The target is a response regulator receiver domain-containing protein from Balneolaceae.

Target sequence: MEVIMAKKIMLVEDDPLLAIVEEKLITKLGYKVVGKAQSGEEALRIISEIDPDIVIMDVQLAGDLDGIETTLQLHEKHQELPVIFLSGDDNAHVLHRAKQAGCIDFLLKPVSLGALSEPLEKAVKTLSSQTNFAA

Starting minibinder: QNYAGMSPGERRELEEREMQYFLRLARRRLKRLAAAGSPRSRRAYRFLKNFVREEIPEFEAARAAQ

The two are predicted to dock like this:
């Protein structure tokens, strides 16, 4: 397994208690949280400043944009940036919207350490395939 | 919050404030979840209680000191 440097995670979560929980879990898995936001608007601003490797995005957010709308805007400028959604609701409408916005995975809240591990590994593999030197 | 502009001292101070805030939030959330009585709230209660027990050992010490 090739582990060179800790991948940089942007966490977007409007529940302050869950944001702290999630940050500790992400850190325990060996990743580095480089920014946190509680709204889509704040997330878009911070992401442009810090250039994270992966975004963990709550679907329900404070402000005018939900996490899916935020991801659609994010991908206009950062189309290769992997996104993992978190949601308190996994009904078919929410899952359909998430799939259409493009995500690595979709997780039901609250998320456990074990639930985060595989989605984050999948996102890292996606980043590795984006550095395509084989051509 | 953008962590990239913080000194190590600023980051440590922020983390200390966040831990104090977390302890207050977790205590209130556990009370609400225990009172709610639904299967969903019981699962959330067990999740948060287990997380605190495993990852925030000082949480129980702070409660006992009150």
């Amino acid at each position: 397994m090739e582990v060179i440097m800790a991948k940089k995670i942007m966490l977007v979560e409007d529940d302050p208690l869950l944001a702290i929980v999630e940050e500790k879990l992400i850190t325990k898995l060996g990743y580095k949280v480089v920014g946190k936001a509680q709204s889509g608007e704040e997330a878009l601003r911070i992401i442009s400043e810090i250039d994270p490797d992966i975004v963990i995005m709550d679907v329900q957010l404070a402000g005018d944009l939900d996490g899916i709308e935020t991801t659609l805007q994010l991908h206009e400028k950062h189309q290769e940036l992997p996104v993992i959604f978190l949601s308190g609701d996994d009904n078919a409408h929410v899952l359909h919207r998430a799939k259409q916005a493009g995500c690595i995975d979709f997780l039901l809240k609250p998320v456990s350490l074990g639930a985060l591990s595989e989605p984050l590994e999948k996102a890292v593999k996606t980043l590795s395939s984006q550095t395509n030197f084989a051509a | 919050q953008n962590y990239a502009g913080m000194s190590p001292g600023e980051r440590r101070e922020l983390e200390e404030r966040e831990m104090q805030y977390f302890l207050r939030l977790a205590r209130r959330r556990l009370k609400r979840l225990a009172a709610a009585g639904s299967p969903r709230s019981r699962r959330a209660y067990r999740f948060l209680k287990n997380f605190v027990r495993e990852e925030i050992p000082e949480f129980e010490a702070a409660r006992a000191a009150q």

Every structure and binding change here is a model's prediction, and none has been measured.

## Variant 1: R11K, M19E, F47D, F51K

We begin with four swaps. On the binder's first helix, Arg11 forms a salt bridge with target Glu23, and Met19 grazes target Lys24. On its second, Phe47 rests against target Val21, Pro110, Val111 and Ser112, and Phe51 against target Val21, Lys24 and Leu25.

Predicted affinity falls sharply, and no reliable pose emerges. Putting charges on a largely nonpolar surface is the likely problem, though we cannot single out one swap.

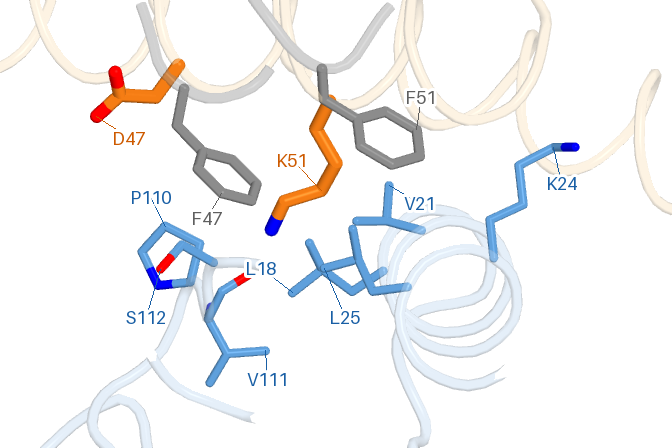
F51K and F47D on the incumbent's pose, with old side chains gray, new ones orange, and target residues, including Val21, Leu25 and Pro110, blue. Each close-up shows one of several predicted models, with close polar atoms joined by dashes; the text follows the consensus of the predictions, so the two can differ.

## Variant 2: F47M

Now take F47M alone, replacing the ring that covers target Val21, Pro110, Val111 and Ser112.

The swap is predicted to be harmful. Methionine keeps target Pro110 and Ser112 but loses the others, and the pose shifts: binder Tyr21 and Ala44 gain contacts, while binder Gln1 and Glu18 let go of target Lys36. A flexible chain apparently spans this patch less well than a broad ring.

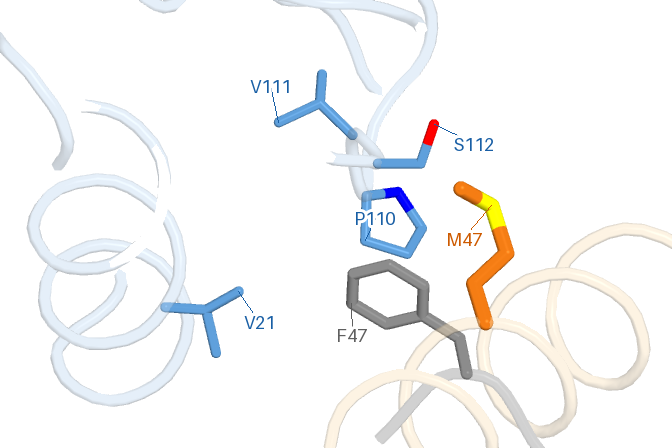
F47M beside target Val21, Pro110, Val111 and Ser112.

## Variant 3: E18W, F22S, R29S, L48D

Binder Glu18 pairs with target Lys36 and lies near the like-charged target Glu23, while binder Arg29 pairs with target Asp15. Binder Phe22 covers target Leu17, Ile20 and Val21, and binder Leu48 meets that same leucine.

Together, these swaps are predicted to be very harmful, leaving no dependable pose. Two nonpolar contacts turn polar and two salt bridges lose a partner, and any of those could contribute.

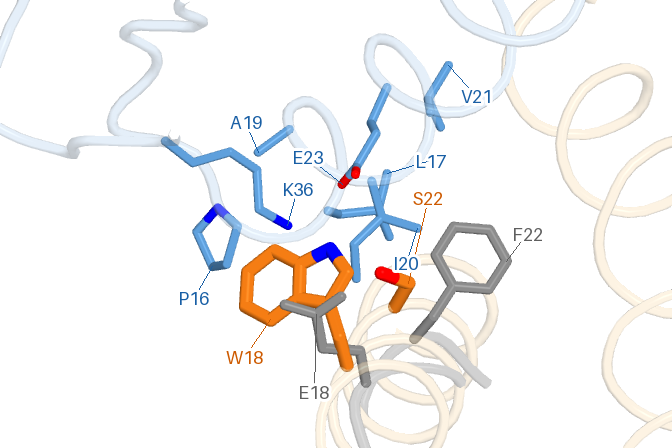
E18W and F22S on the incumbent's pose, near target Leu17, Ile20, Glu23 and Lys36.

## Variant 4: F51M

What about methionine at binder position 51, where phenylalanine lies across target Val21, Lys24 and Leu25?

Predicted affinity falls. Of those partners, methionine holds only Val21, although binder Gln1 picks up a hydrogen bond to target Glu42. The ring's width probably lets it touch neighboring turns of the target helix at once.

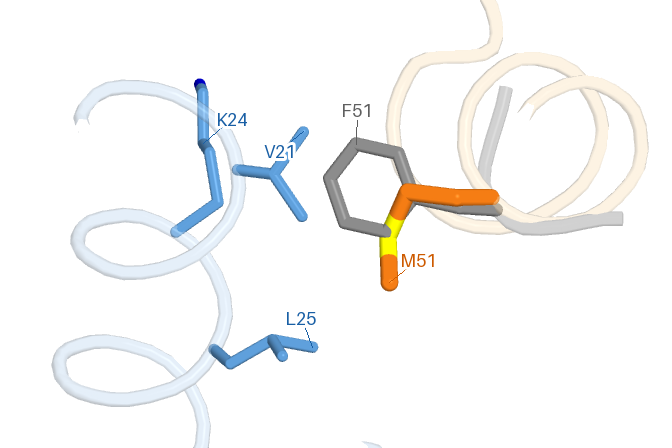
F51M beside target Val21, Lys24 and Leu25.

## Variant 5: R29K

R29K exchanges one positive residue for another where the binder's first helix forms a salt bridge with target Asp15.

This is predicted to be harmful. The lysine settles against target Leu17, and the bridge disappears. Charge alone seems insufficient, perhaps because reaching the aspartate takes arginine's longer side chain and forked tip.

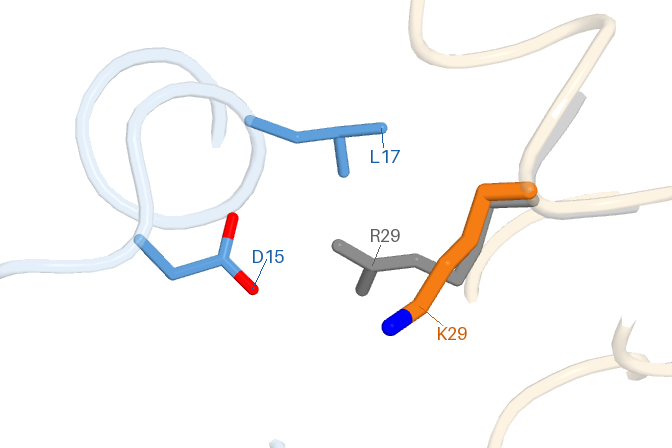
R29K with target Asp15 and Leu17.

## Variant 6: A44M

Ala44, on the binder's second helix, makes no consistent contact with the target. A44M gives it a longer side chain.

Predicted affinity rises. Methionine reaches target Pro110, while binder Gln1 loses its backbone hydrogen bond with target Lys36. The added nonpolar contact with the proline ring plausibly outweighs that loss. This variant becomes the incumbent.

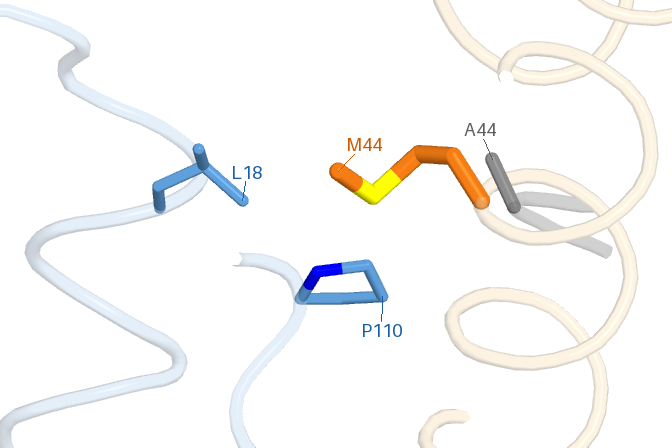
A44M with target Leu18 and Pro110.

## Variant 7: R11Q, R40K, R43Q, E60R

In the incumbent, binder Arg11 and Glu60 have no stable target partner. Binder Arg40 hydrogen-bonds to the backbone of target Gly88, and binder Arg43 just brushes target Leu108, Lys109 and Pro110.

The combination is predicted to be helpful. Binder Lys40 preserves the hydrogen bond, binder Gln43 sits against target Pro110, and the other two positions stay unengaged. Closer packing around the proline may help, but no swap is tested alone here. All four carry forward.

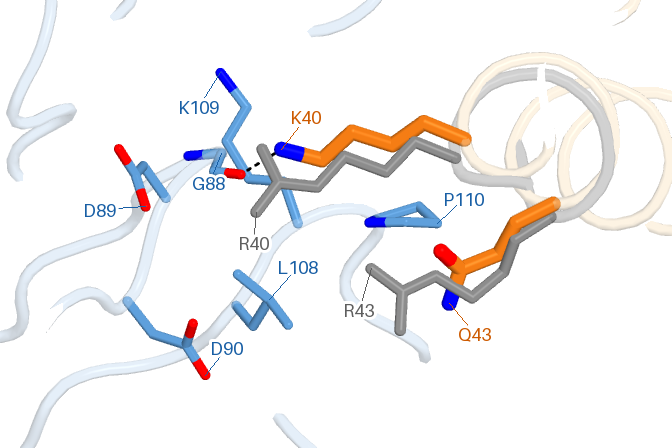
R40K and R43Q near target Gly88, Leu108, Lys109 and Pro110.

## Variant 8: F22L, K40R, Q43N, F51R

Here binder Phe22 starts against target Leu17, Ile20 and Val21, and binder Phe51 against target Val21, Lys24 and Leu25. Binder Lys40 and Gln43 meet target Gly88 and Pro110, respectively.

Predicted affinity falls steeply, and the model cannot place the binder with confidence. Earlier incumbents carry arginine at position 40, so suspicion rests more on the other swaps, especially those removing the rings.

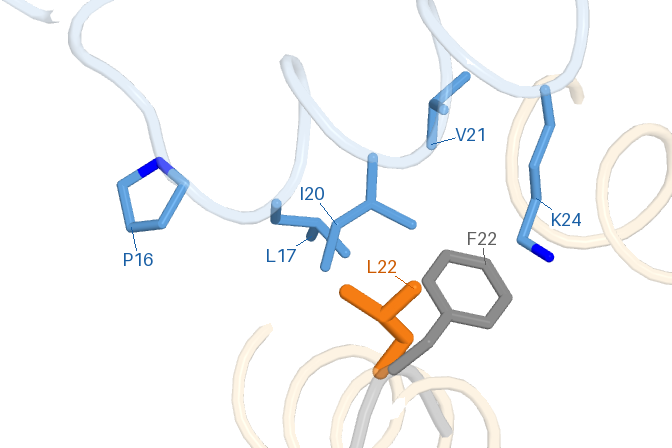
F22L on the incumbent's pose, near target Leu17, Ile20 and Val21.

## Variant 9: F51I

We return to binder Phe51 and its target partners Val21, Lys24 and Leu25, this time with isoleucine.

F51I is predicted to be harmful. Like methionine, isoleucine retains only target Val21. Both replacements are hydrophobic, which suggests that this site also cares about shape and reach.

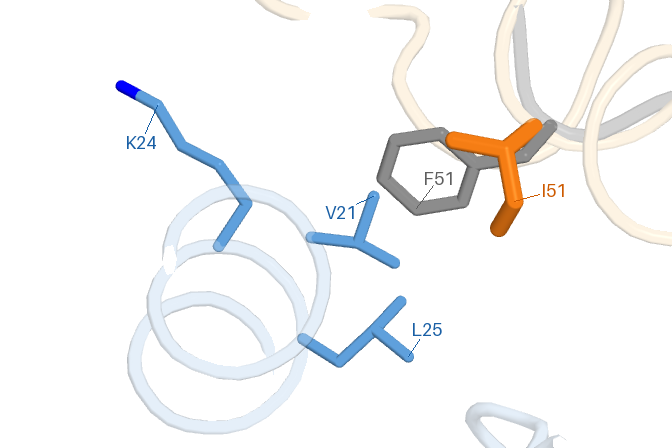
F51I beside target Val21, Lys24 and Leu25.

## Variant 10: F51G

F51G removes the binder side chain lying on target Val21, Lys24 and Leu25 altogether.

The fall in predicted affinity is large, and this single swap leaves no trustworthy pose. Glycine cannot offer even the partial packing of methionine or isoleucine, and it may also loosen the binder's second helix.

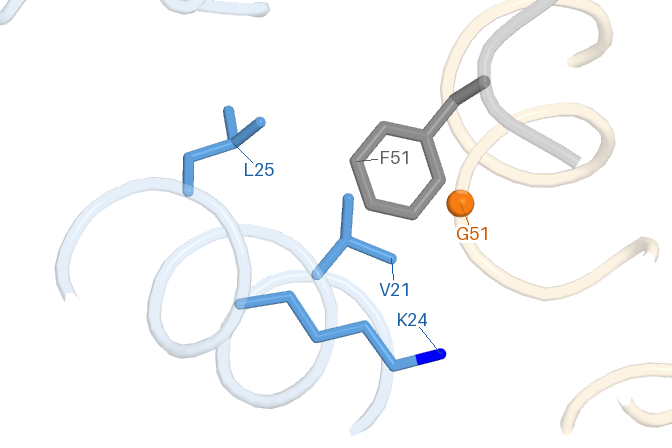
F51G with target Val21, Lys24 and Leu25.

## Variant 11: A26V, R29L, K40T, E58W

Binder Ala26 skims target Leu17, while binder Arg29 leans on that leucine and pairs with target Asp15. On the second helix, Lys40 bonds to the backbone of target Gly88, and Glu58 pairs with target Lys28.

This set is predicted to be strongly harmful, and the binder's placement becomes uncertain. Leucine and tryptophan cannot replace the salt bridges, and valine might crowd position 26, but we cannot separate these effects.

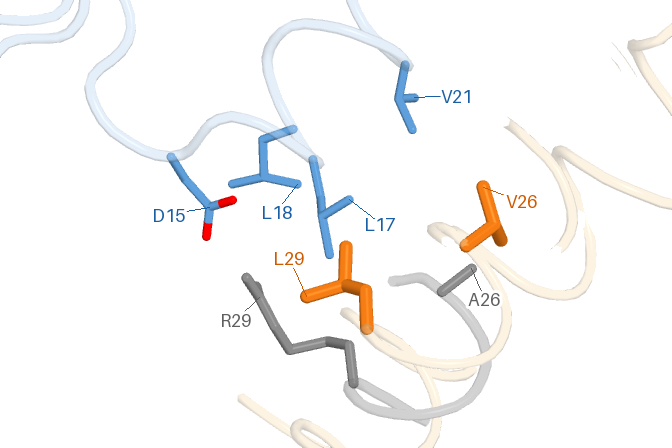
R29L and A26V on the incumbent's pose, near target Asp15 and Leu17.

## Variant 12: Y21L, F22I, K40A, F51I

Binder Tyr21 touches target Ile20, and its neighbor Phe22 covers target Leu17, Ile20 and Val21. Binder Lys40 reaches target Gly88, and binder Phe51 spans target Val21, Lys24 and Leu25.

Predicted affinity falls a long way, with no convincing pose to inspect. F51I alone costs less, so the other swaps appear to add damage, possibly by thinning the aromatic cover over the target helix.

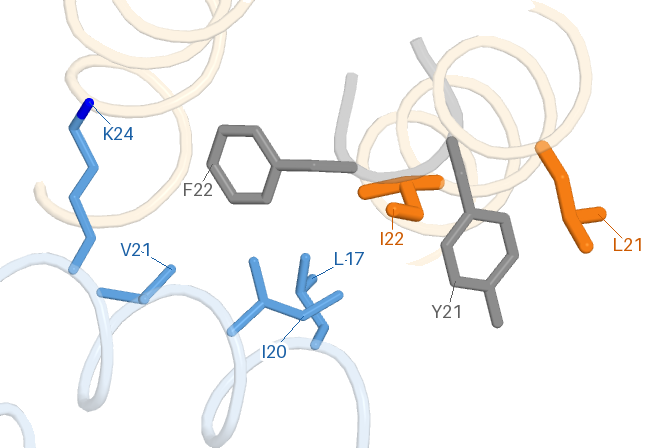
F22I and Y21L on the incumbent's pose, near target Leu17, Ile20 and Val21.

## Variant 13: P57V

Pro57 sits in the binder's second helix, with no lasting target contact. P57V puts valine there.

The swap is predicted to be helpful and joins the incumbent. Valine finds no steady partner either, and binder Phe22 even loses its contact with target Val21, so the contacts do not explain the gain. Proline lacks the backbone hydrogen that helices use for bonding, so replacing it may steady this one.

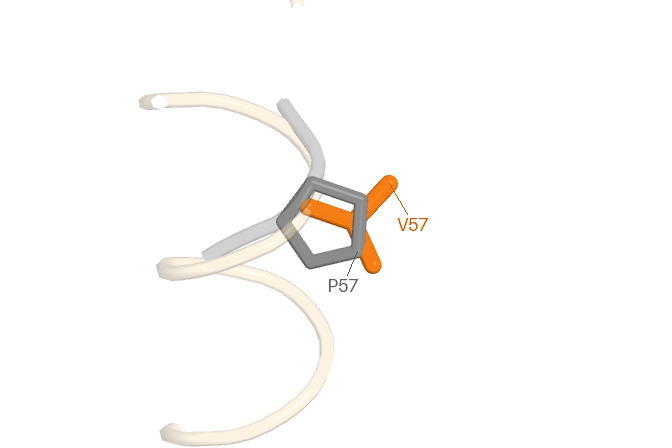
P57V, with no target residue near enough to be drawn.

## Variant 14: L25V, R29H, K40S, F51E

Binder Leu25 rests on target Pro16 and Leu17, and binder Arg29 engages target Asp15 and Leu17. Binder Lys40 now only grazes target Gly88, while binder Phe51 still covers target Val21, Lys24 and Leu25.

Predicted affinity falls heavily, and the model settles on no clear pose. Glutamate on a nonpolar patch is a reasonable suspect, though the three shortened side chains may share the blame.

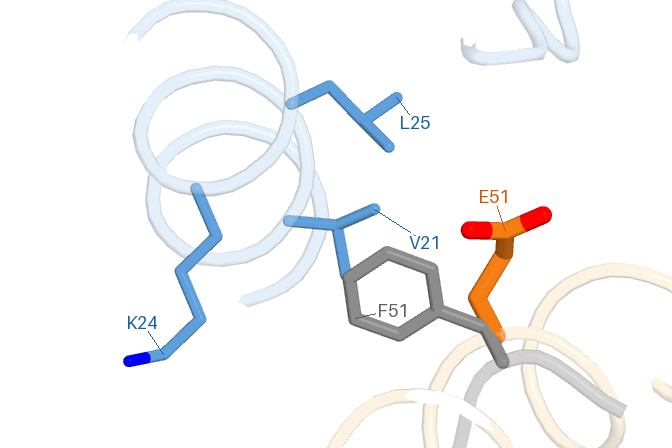
F51E beside target Val21, Lys24 and Leu25.

## Variant 15: L25M

Next, L25M alone replaces the binder leucine touching target Pro16 and Leu17.

It is predicted to be harmless but brings no clear gain, so the incumbent stays. Methionine keeps target Leu17 and loses the proline, while binder Phe22 regains target Val21. Those small changes may simply cancel.

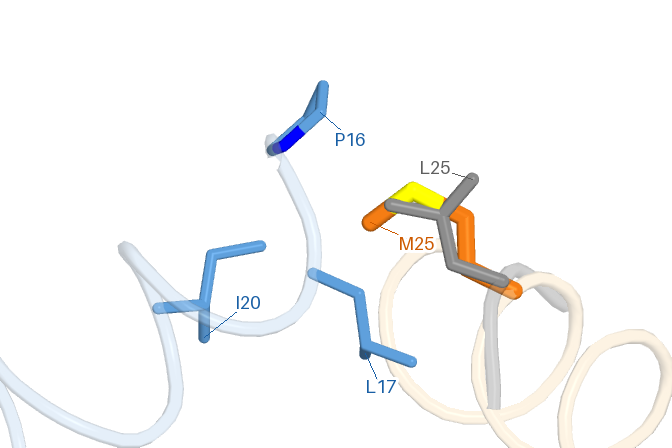
L25M with target Pro16, Leu17 and Ile20.

## Variant 16: Q43R

Binder Gln43 lies against target Pro110, and Q43R restores the starting residue.

Predicted affinity is essentially unchanged, and the incumbent keeps glutamine. Arginine also rests on the proline, and binder Met44 adds a contact with target Leu18. Either side chain seems to serve, which cautions us against crediting R43Q for the gain in variant 7.

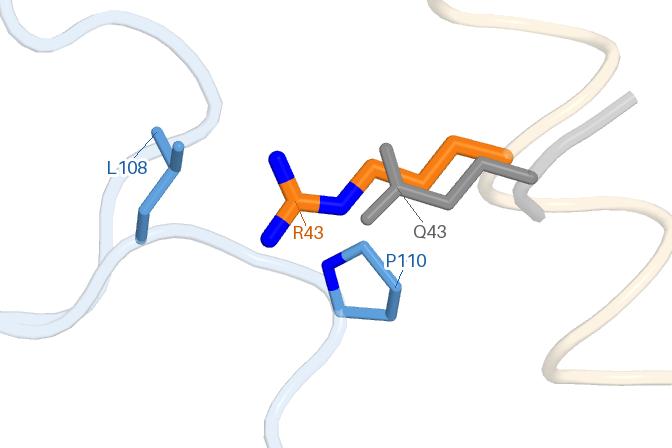
Q43R with target Leu108 and Pro110.

## Variant 17: F22V

F22V puts a small, branched residue where the binder's ring now meets target Leu17 and Ile20.

This is predicted to be very harmful. Valine holds only target Ile20. Across the interface, binder Phe51 loses target Lys24 and Leu25, and binder Glu55 loses its bridge to target Lys28. New contacts, from binder Met44 to target Leu18 and binder Glu58 to target Lys24, do not compensate. The ring probably helps seat both binder helices.

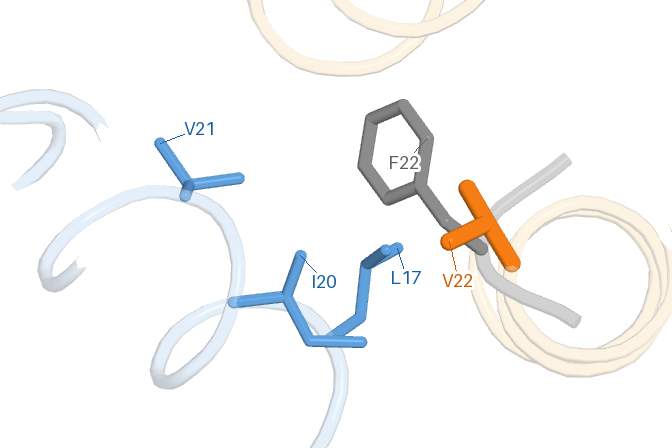
F22V beside target Leu17, Ile20 and Val21.

## Variant 18: Y21W, F22I, A26R, E55Q

Binder Tyr21 and Phe22 share target Ile20. The phenylalanine also covers target Leu17, which binder Ala26 scarcely reaches. Binder Glu55 lies along target Lys24 and forms salt bridges with it and target Lys28.

Predicted affinity falls markedly, without a credible pose. Losing the ring at position 22, adding bulk at 21 and 26, and neutralizing 55 are all possible causes.

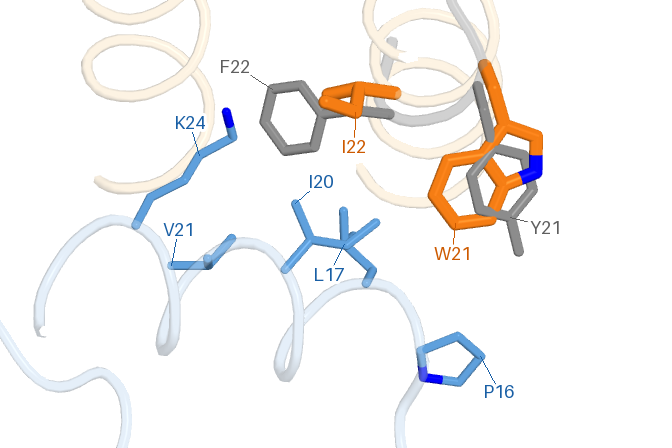
Y21W and F22I on the incumbent's pose, near target Leu17, Ile20 and Val21.

## Variant 19: A26W

Binder Ala26 makes only glancing contact with target Leu17. A26W gives it a large aromatic side chain.

The swap is predicted to be severely harmful. Tryptophan does reach target Leu17 and Val21, but binder Phe22 loses target Leu17 and Ile20, and binder Tyr21 loses that isoleucine too. The new ring seems to gain its contacts by displacing its neighbors.

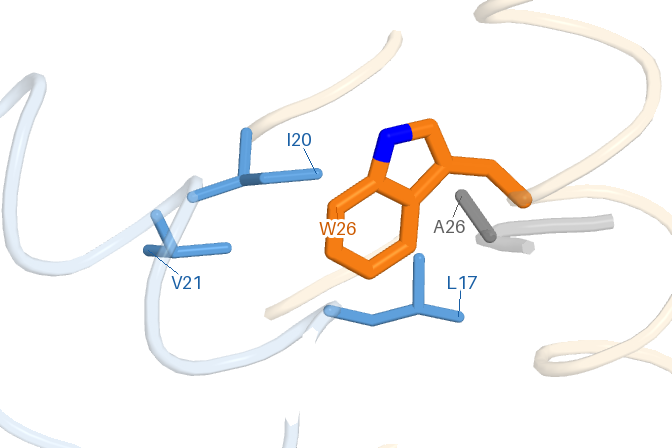
A26W with target Leu17, Ile20 and Val21.

## The resulting design

The best design is variant 13, with predicted affinity far above that of the start. It carries R11Q, R40K, R43Q, A44M, P57V and E60R, and its interface is modelled with confidence.

Final sequence: QNYAGMSPGEQRELEEREMQYFLRLARRRLKRLAAAGSPKSRQMYRFLKNFVREEIVEFRAARAAQ

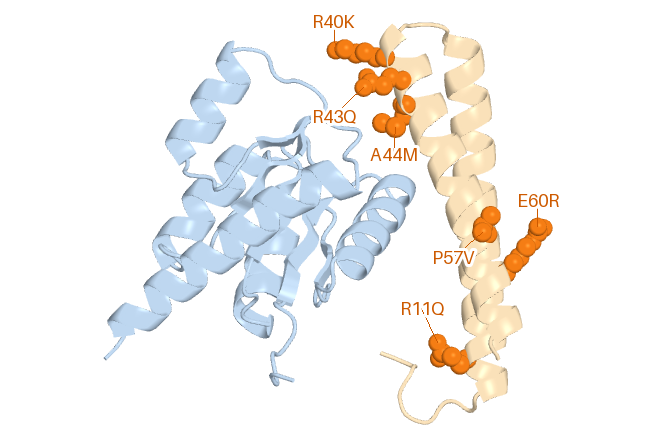
The whole final complex, with the target pale blue, the binder pale orange, and side chains that differ from the start as orange spheres.

## What this target wants

The predictions favor an aromatic core on the binder: Phe22 over target Leu17 and Ile20, Phe47 between target Val21 and the Pro110 loop, and Phe51 across target Val21, Lys24 and Leu25. Binder Tyr21 and Leu48 extend that surface, though neither is tested alone. Around it, they favor methionine at binder position 44, against target Pro110, and accept leucine or methionine at 25 and glutamine or arginine at 43.

At the edges, they prefer arginine to lysine at binder position 29, opposite target Asp15. Binder Glu55 and Glu58 complement the target's Lys24 and Lys28 patch, with their individual worth untested. Outside the contact surface, valine is favored over proline at binder position 57.

The swaps to avoid, by these predictions, are those that shrink the core rings, put charges in their place, or crowd them with bulk at binder position 26.